Biochemist: This site on the YolD-like protein mixes greasy helical surfaces with exposed strand backbone and several lysines. How does a nanobody satisfy such different chemistries at once?

The target sequence is: MRETAEELALVKKHTIYPFLMSTVENDKKKIAGSNVKMKSVYLQYLDNLQAKISLDMYQCKKNLKDNKIIIIEQTKSDLGLIVKYSNKEYKHKMDLHWSKVKVDVTLLLTDYMKVDITELI

The starting nanobody is: EVQLLESGGGEVQPGGSLRLSCAASGFTFSSYDMSWYRQAPGKQREWVSEITLVGMLWYAESVKGRFTISRDNAKNTLYLQMSSLRAEDTAVYYCAKMDIGDLFDPEHHWGQGTLVTVKP

In silico complex, binder last:
């Protein structure tokens, strides 16, 4: 195997985290514009969540460096995304369909929020 | 209230370079993913490049290695550095604000565009 499952998982995490961060930021904007009674509590919770996500993003970036994984290029299309990366001397490609990206972002968010939506998936 | 003003278009020779700018106002620029799109005559608008609010960069296959997206949050400005320009890069280039810029339900605000013409 030219790559390990651990290396691919790191690259996927690195790629997915910015989508999660953008999703949370956008939802915060919608909540801020809403008339829900406890909006300041919800917004503070999401702020705290984004702080935790940011720390994990930093750690993920460090783990890529420690494993000598270099992101070469990132391309998007109407079908999904492609990330080309190297681990020392070999080049690899991660290819994710948008439906997989959406599921992965959703599952990562549910993990951060400590909710179980397996019956809804 | 949201305004996106593209500039820097013009005529260039093949292999030439241009730098496009997009001045943004009416929103908190640093909180949004920002994109460049382009539309050639008689064709549909196509995505070119994106920079996320956390600084991750994405490129269309057709422009990778030739175009560089960047942002200056202090100046509320998005940039596209274009090099090694080809005839197929001739298009009106649009700056886009990703209002709901996640993969679930994207919406965009568009600028007026700036024309890039690569002469034979």
């Amino acid at each position: 195997m030219r790559e390990t499952a651990e290396e691919l998982a790191l690259v996927k995490k690195h790629t997915i985290y910015p989508f999660l961060m953008s999703t949370v930021e956008n939802d915060k904007k919608k909540i801020a514009g809403s008339n829900v009674k406890m909006k300041s509590v919800y917004l503070q919770y999401l702020d705290n969540l984004q702080a935790k996500i940011s720390l994990d993003m930093y750690q993920c970036k460090k783990n890529l460096k420690d494993n000598k994984i270099i992101i070469i290029e990132q391309t998007k299309s109407d079908l999904g995304l492609i990330v080309k990366y190297s681990n020392k001397e070999y080049k690899h490609k991660m290819d994710l369909h948008w439906s997989k990206v959406k599921v992965d972002v959703t599952l990562l968010l549910t993990d951060y929020m400590k909710v179980d939506i397996t019956e809804l998936i | 209230e949201v305004q996106l003003l593209e500039s820097g278009g013009g005529e260039v020779q093949p292999g030439g370079s241009l730098r496009l700018s997009c001045a943004a106002s009416g929103f908190t620029f640093s909180s949004y993913d920002m994109s460049w799109y382009r539309q050639a005559p008689g064709k549909q608008r196509e995505w070119v490049s994106e920079i996320t609010l956390v600084g991750m960069l994405w490129y269309a296959e057709s422009v990778k290695g030739r175009f560089t997206i960047s942002r200056d949050n202090a100046k509320n400005t998005l940039y596209l550095q274009m090099s090694s320009l080809r005839a197929e890069d001739t298009a009106v280039y649009y700056c886009a604000k990703m209002d709901i810029g996640d993969l679930f339900d994207p919406e965009h605000h568009w600028g007026q565009g700036t024309l890039v013409t690569v002469k034979p």

Structural biologist: We can compare each variant with the incumbent, the best design so far. All the structures and outcomes are computed, and none is confirmed by experiment.

Biochemist: In the binder's CDR2, Leu57 makes a backbone hydrogen bond to target Gln74. Does the L57I variant outperform the incumbent?

Structural biologist: No, they are predicted to perform alike, so leucine stays. Isoleucine keeps the bond, which presumably depends little on side-chain branching.

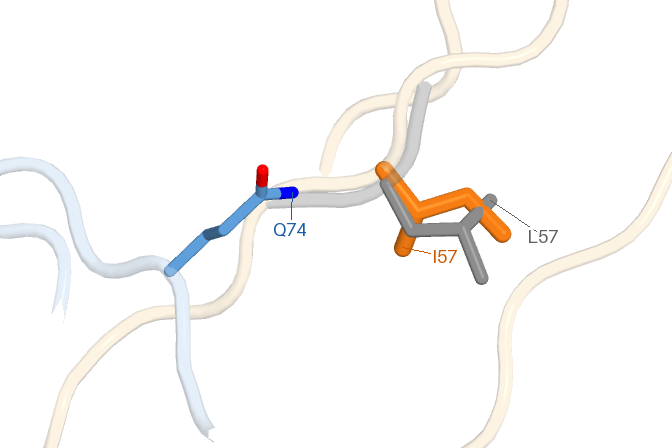
L57I beside target Gln74, with the old side chain gray, the new one orange and target residues blue. Here and below, any dashes link polar atoms that lie close in one sampled model; only those that persist from model to model count as bonds in the text.

Biochemist: In CDR3, Phe104 rests against target Thr23, Lys102 and Val105. Does F104L reduce the binder's hold?

Structural biologist: Yes, the predicted hold is greatly reduced. No reliable pose emerges, but leucine may be too small to replace the ring between these helices.

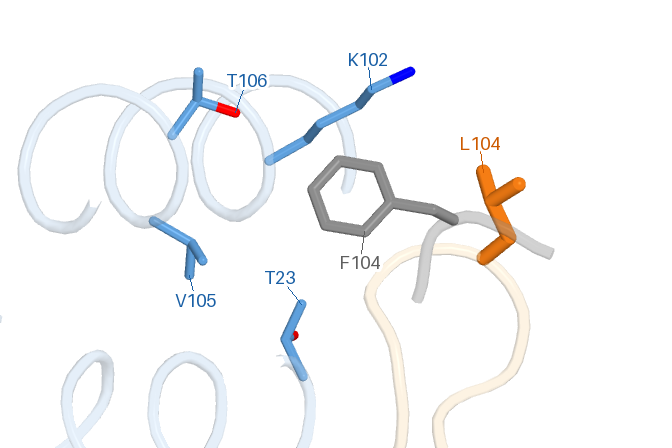
F104L with target Thr23, Lys102, Val105 and Thr106.

Biochemist: Val54 in CDR2 nestles among target Pro18, Met21 and Met57. Could V54L cost some grip?

Structural biologist: Yes, the modelled grip loosens sharply, and the binder's placement becomes uncertain. This hydrophobic patch probably lacks room for a longer side chain.

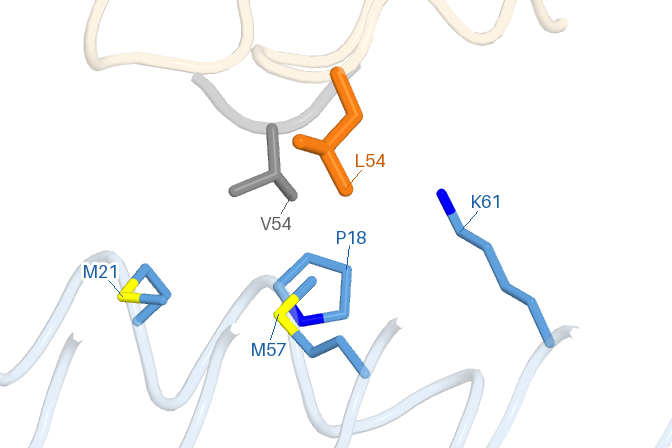
V54L with target Pro18, Met21, Met57 and Lys61.

Biochemist: Tyr32 in CDR1 lies against target Lys29. Does Y32L leave the target bound more firmly?

Structural biologist: No, far less firmly in the prediction, with no dependable pose. A flat ring may support lysine's long chain better than leucine can.

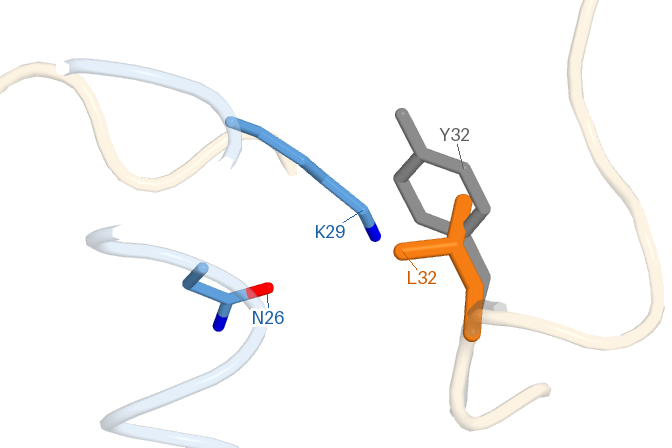
Y32L, overlaid on the incumbent's pose, with target Asn26 and Lys29.

Biochemist: Its neighbour Ser31 makes a backbone hydrogen bond to target Lys29. Is S31D likely to reinforce the interaction?

Structural biologist: No, it is predicted to undermine it severely, leaving no clear arrangement. Aspartate might seem to suit a lysine, but target Glu25 is also close, so crowding or repulsion could interfere.

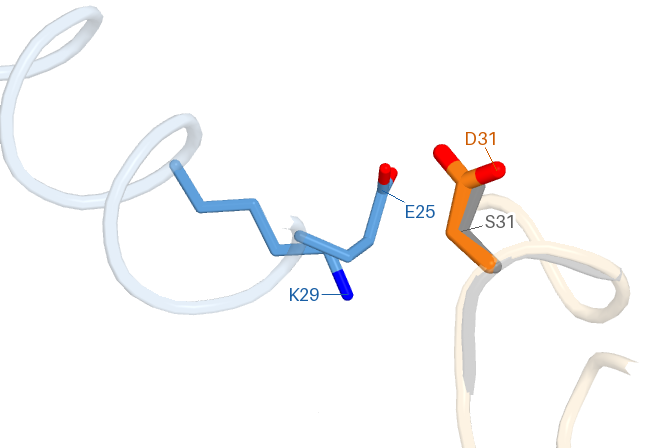
S31D, overlaid on the incumbent's pose, with target Glu25 and Lys29.

Biochemist: Ile100 in CDR3 touches target Lys30. Any binding benefit from I100W?

Structural biologist: None, it is a large predicted liability. The binder finds no convincing position, perhaps because the indole is too bulky here.

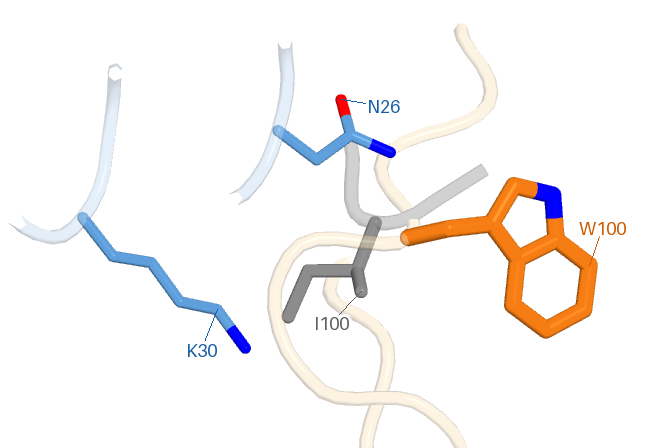
I100W, overlaid on the incumbent's pose, with target Asn26 and Lys30.

Biochemist: M98R and L103F come together in CDR3. Met98 has no steady target contact, while Leu103 meets target Phe19, Val101, Lys102 and Val105, with a backbone hydrogen bond to that lysine. Does this variant outperform the incumbent?

Structural biologist: Yes, it outperforms in the prediction, and both replacements are carried forward. Phe103 contacts target Phe19, binder Phe104 gains target Trp98, and Arg98 sits near the like charge of target Lys76. Aromatic packing may help, but neither replacement can take the credit alone.

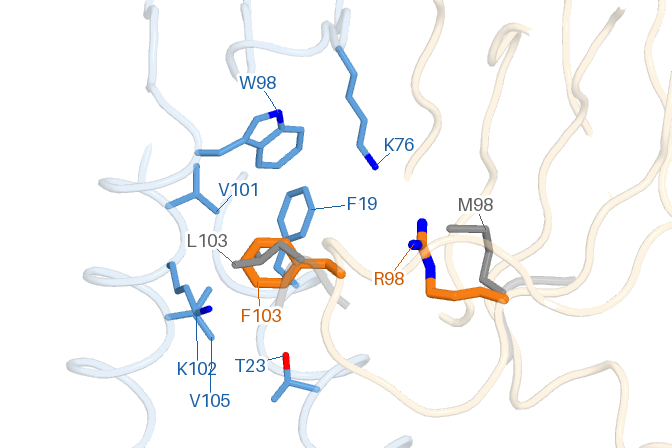
M98R and L103F with target residues including Phe19, Lys76, Trp98 and Lys102.

Biochemist: Binder Ser31 now touches target Glu25 as well as bonding to Lys29, and binder Ile100 touches target Lys29 and Lys30. Does S31D with I100G reduce the hold?

Structural biologist: Yes, the computed hold is much reduced, with no trustworthy pose. S31D is damaging alone and could account for this, so the pair says little about glycine.

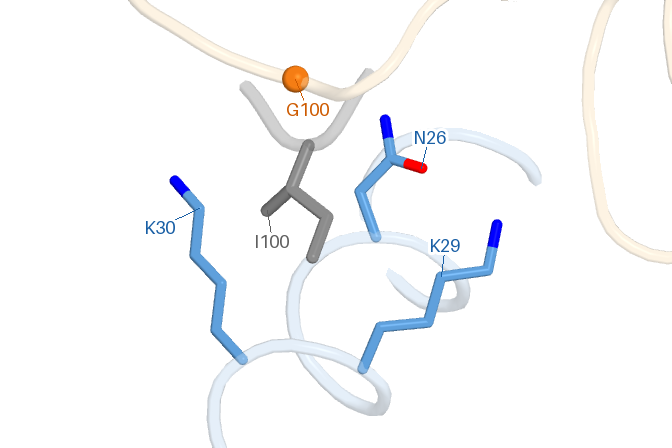
I100G, overlaid on the incumbent's pose, with target Asn26, Lys29 and Lys30.

Biochemist: Met56 in CDR2 lies against target His14, Pro18 and Gln74. Could M56L cost some grip?

Structural biologist: Yes, the predicted grip loosens greatly, and the contacts cannot be read reliably. Leucine's branched end may fit poorly where flexible methionine can adapt.

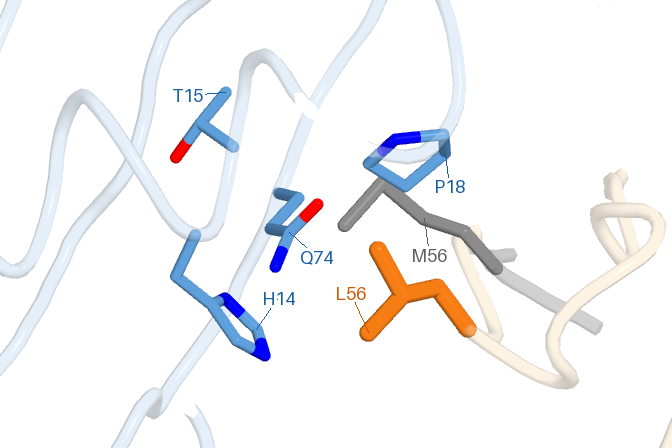
M56L with target His14, Thr15, Pro18 and Gln74.

Biochemist: Glu50 in CDR2 forms a salt bridge with target Lys76. Does E50D leave the target bound more firmly?

Structural biologist: No, about as firmly in the model, so glutamate stays. The shorter acid keeps the bridge, which seems to be what matters, although binder Ile100 loses contact with target Lys29.

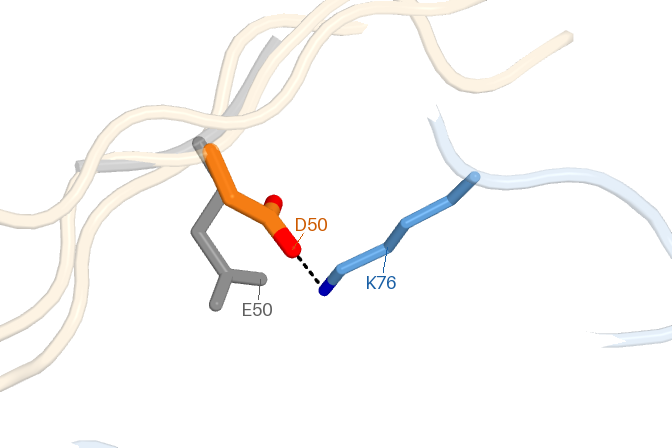
E50D with target Lys76.

Biochemist: Binder Arg98 places its positive charge near that same lysine. Is R98Q likely to reinforce the interaction?

Structural biologist: No, it is expected to undermine it, so arginine stays. Glutamine has no steady target contact. Binder Phe103 gains target Val105, but binder Ile100 loses target Lys29 and Lys30. Arginine's own contacts don't explain its advantage, though it might help shape CDR3.

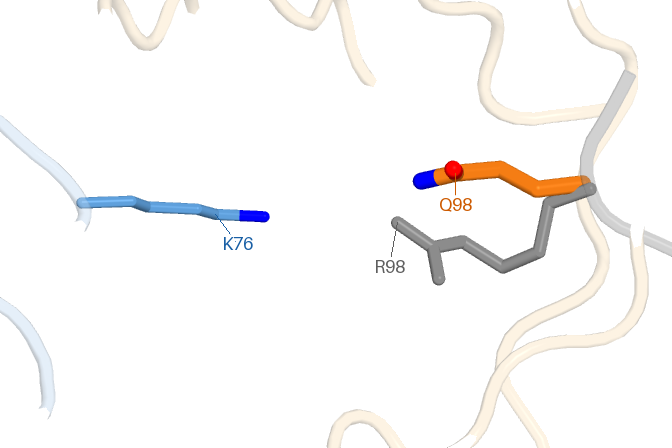
R98Q with target Lys76.

Biochemist: Back at binder Ser31, beside target Glu25 and Lys29, any benefit from S31N?

Structural biologist: None, it is a major computed liability, without a settled pose. Since neutral asparagine fails as aspartate does, size or shape seems a better explanation than charge alone.

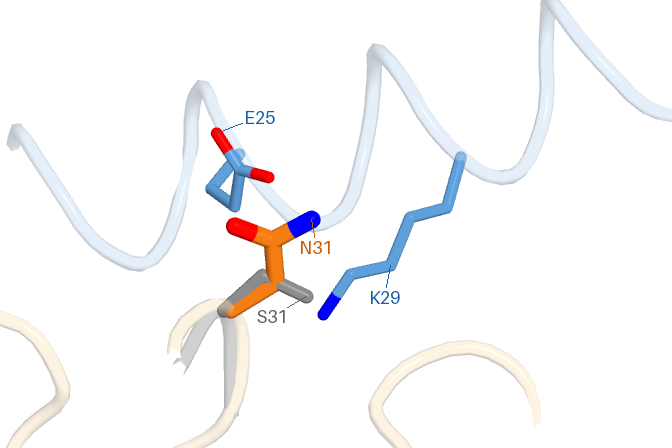
S31N, overlaid on the incumbent's pose, with target Glu25 and Lys29.

Biochemist: Binder Ile100 leans on target Lys29 and Lys30. Does the I100E variant outperform the incumbent?

Structural biologist: No, it is predicted to underperform badly, and its placement is unclear. Exposed lysines may not repay the cost of stripping water from glutamate, especially with target Asp27 nearby.

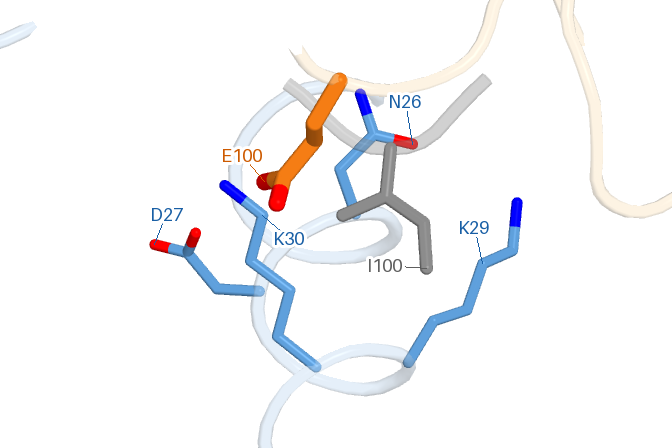
I100E, overlaid on the incumbent's pose, with target Asn26, Asp27, Lys29 and Lys30.

Biochemist: In CDR2, Leu53 touches target Ser22 and Glu25. Binder Trp58 spans the target's helical Thr15 and Phe19 and its strand residues Gln74, Thr75, Lys76, Leu81 and Val83. Does L53N with W58Y reduce the hold?

Structural biologist: Yes, the modelled hold falls steeply, and no credible pose remains. Both replacements remove hydrophobic surface, a plausible cause, but their effects cannot be separated.

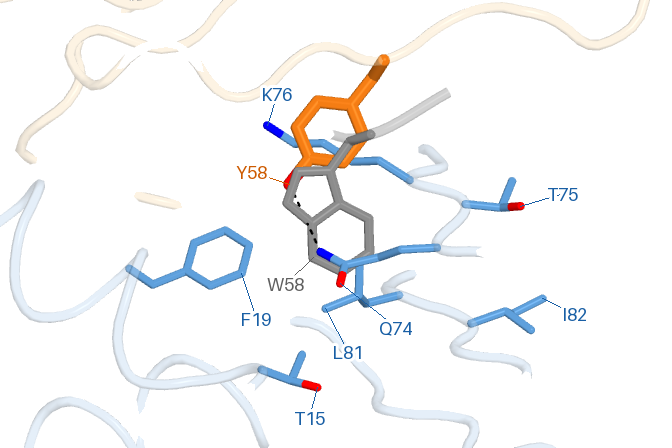
W58Y with target residues including Thr15, Phe19, Gln74, Lys76 and Leu81.

Biochemist: Binder Met56 still meets target His14, Pro18 and Gln74. Could M56S cost some grip?

Structural biologist: No, the predicted grip tightens greatly, and this variant becomes the incumbent. Serine keeps only the Pro18 contact. Taken with leucine's result, that suggests a cramped spot that tolerates a flexible chain but prefers a small polar one.

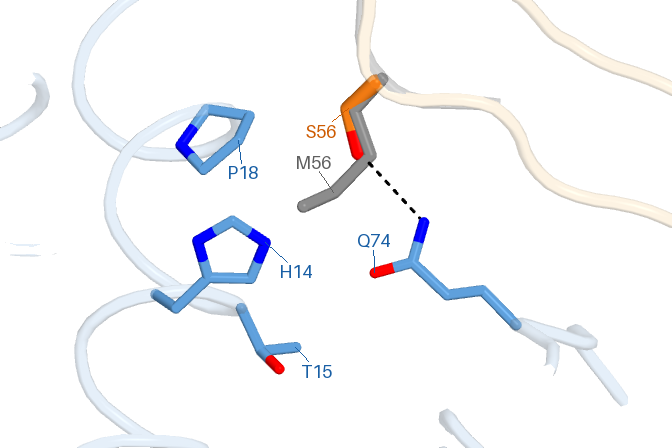
M56S with target His14, Thr15, Pro18 and Gln74.

Biochemist: Binder Glu50 pairs with target Lys76, while binder Tyr59 bonds backbone to backbone with target Gln74 and Lys76. Does E50R with Y59F leave the target bound more firmly?

Structural biologist: No, far less firmly by prediction, with the pose in doubt. Turning a salt bridge into repulsion is the likelier cause, though losing tyrosine's hydroxyl could contribute.

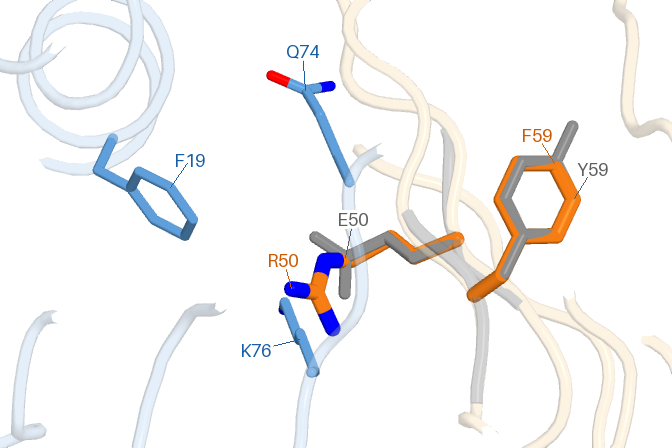
E50R and Y59F, overlaid on the incumbent's pose, with target Phe19, Gln74 and Lys76.

Biochemist: In this incumbent, Ile100 touches target Lys30. Is I100G alone likely to reinforce the interaction?

Structural biologist: Yes, it is predicted to reinforce it, giving a new incumbent. Glycine only grazes target Asn26. Binder Arg98 is no longer close to target Lys76, and binder Phe104 loses target Lys102. Glycine may let the loop relax where tryptophan and glutamate fit poorly. The earlier pair's failure therefore probably reflects S31D, although that variant also has Met56.

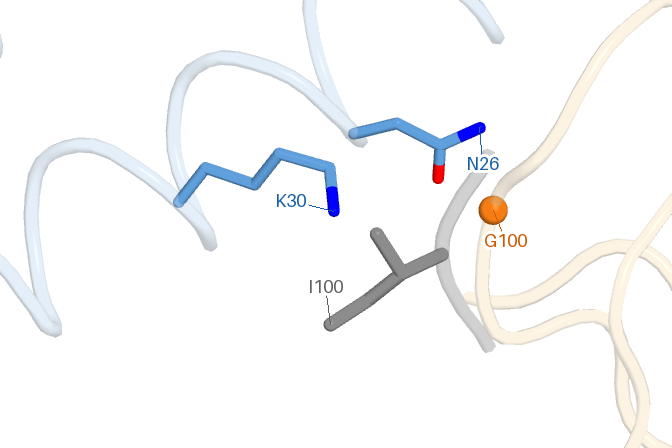
I100G with target Asn26 and Lys30.

Biochemist: Asp33 in CDR1 hydrogen-bonds to target Ser22. Any benefit from D33Y?

Structural biologist: None, it is a severe predicted liability, with no well-defined complex. Tyrosine probably sacrifices that bond and crowds the helix.

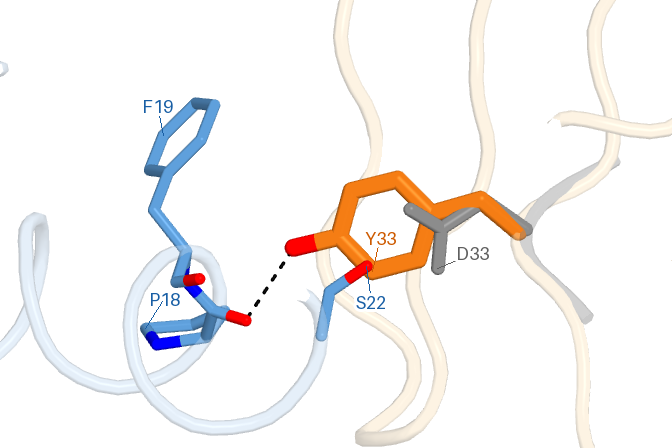
D33Y with target Pro18, Phe19 and Ser22.

Biochemist: Which design ranks highest overall?

Structural biologist: The one carrying M56S, M98R, I100G and L103F. Its predicted binding is far better than the start's, and its interface is modelled with confidence.

Its sequence is: EVQLLESGGGEVQPGGSLRLSCAASGFTFSSYDMSWYRQAPGKQREWVSEITLVGSLWYAESVKGRFTISRDNAKNTLYLQMSSLRAEDTAVYYCAKRDGGDFFDPEHHWGQGTLVTVKP

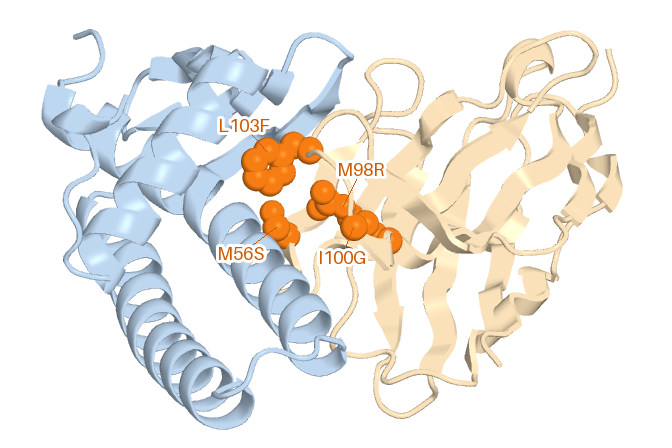
The whole final complex, with the target pale blue, the binder pale orange and the side chains that differ from the start as orange spheres.

Biochemist: So what does this target want from a binder?

Structural biologist: The predictions favor a CDR2 that spans helix and strand. Binder Trp58 covers the surface between them, compact Val54 fits against target Pro18, Met21 and Met57, and the backbone at binder positions 57 and 59 bonds to the strand. An acid at binder position 50, either glutamate or aspartate, answers target Lys76.

They also favor aromatic rings against the helices. In the final model, binder Tyr32 lies on target Lys29, binder Phe103 sits among target Phe19, Trp98, Val101, Lys102 and Val105, and binder Phe104 meets target Trp98. Arginine is preferred to glutamine at binder position 98.

Elsewhere, small binder residues do best: Ser31, Asp33, Gly100 and Ser56, which in the final model hydrogen-bonds to target Gln74. The predictions argue against extra bulk at binder positions 31, 33, 54 and 100, against leucine at 32, 56 or 104, and against adding an acid merely because a target lysine is near.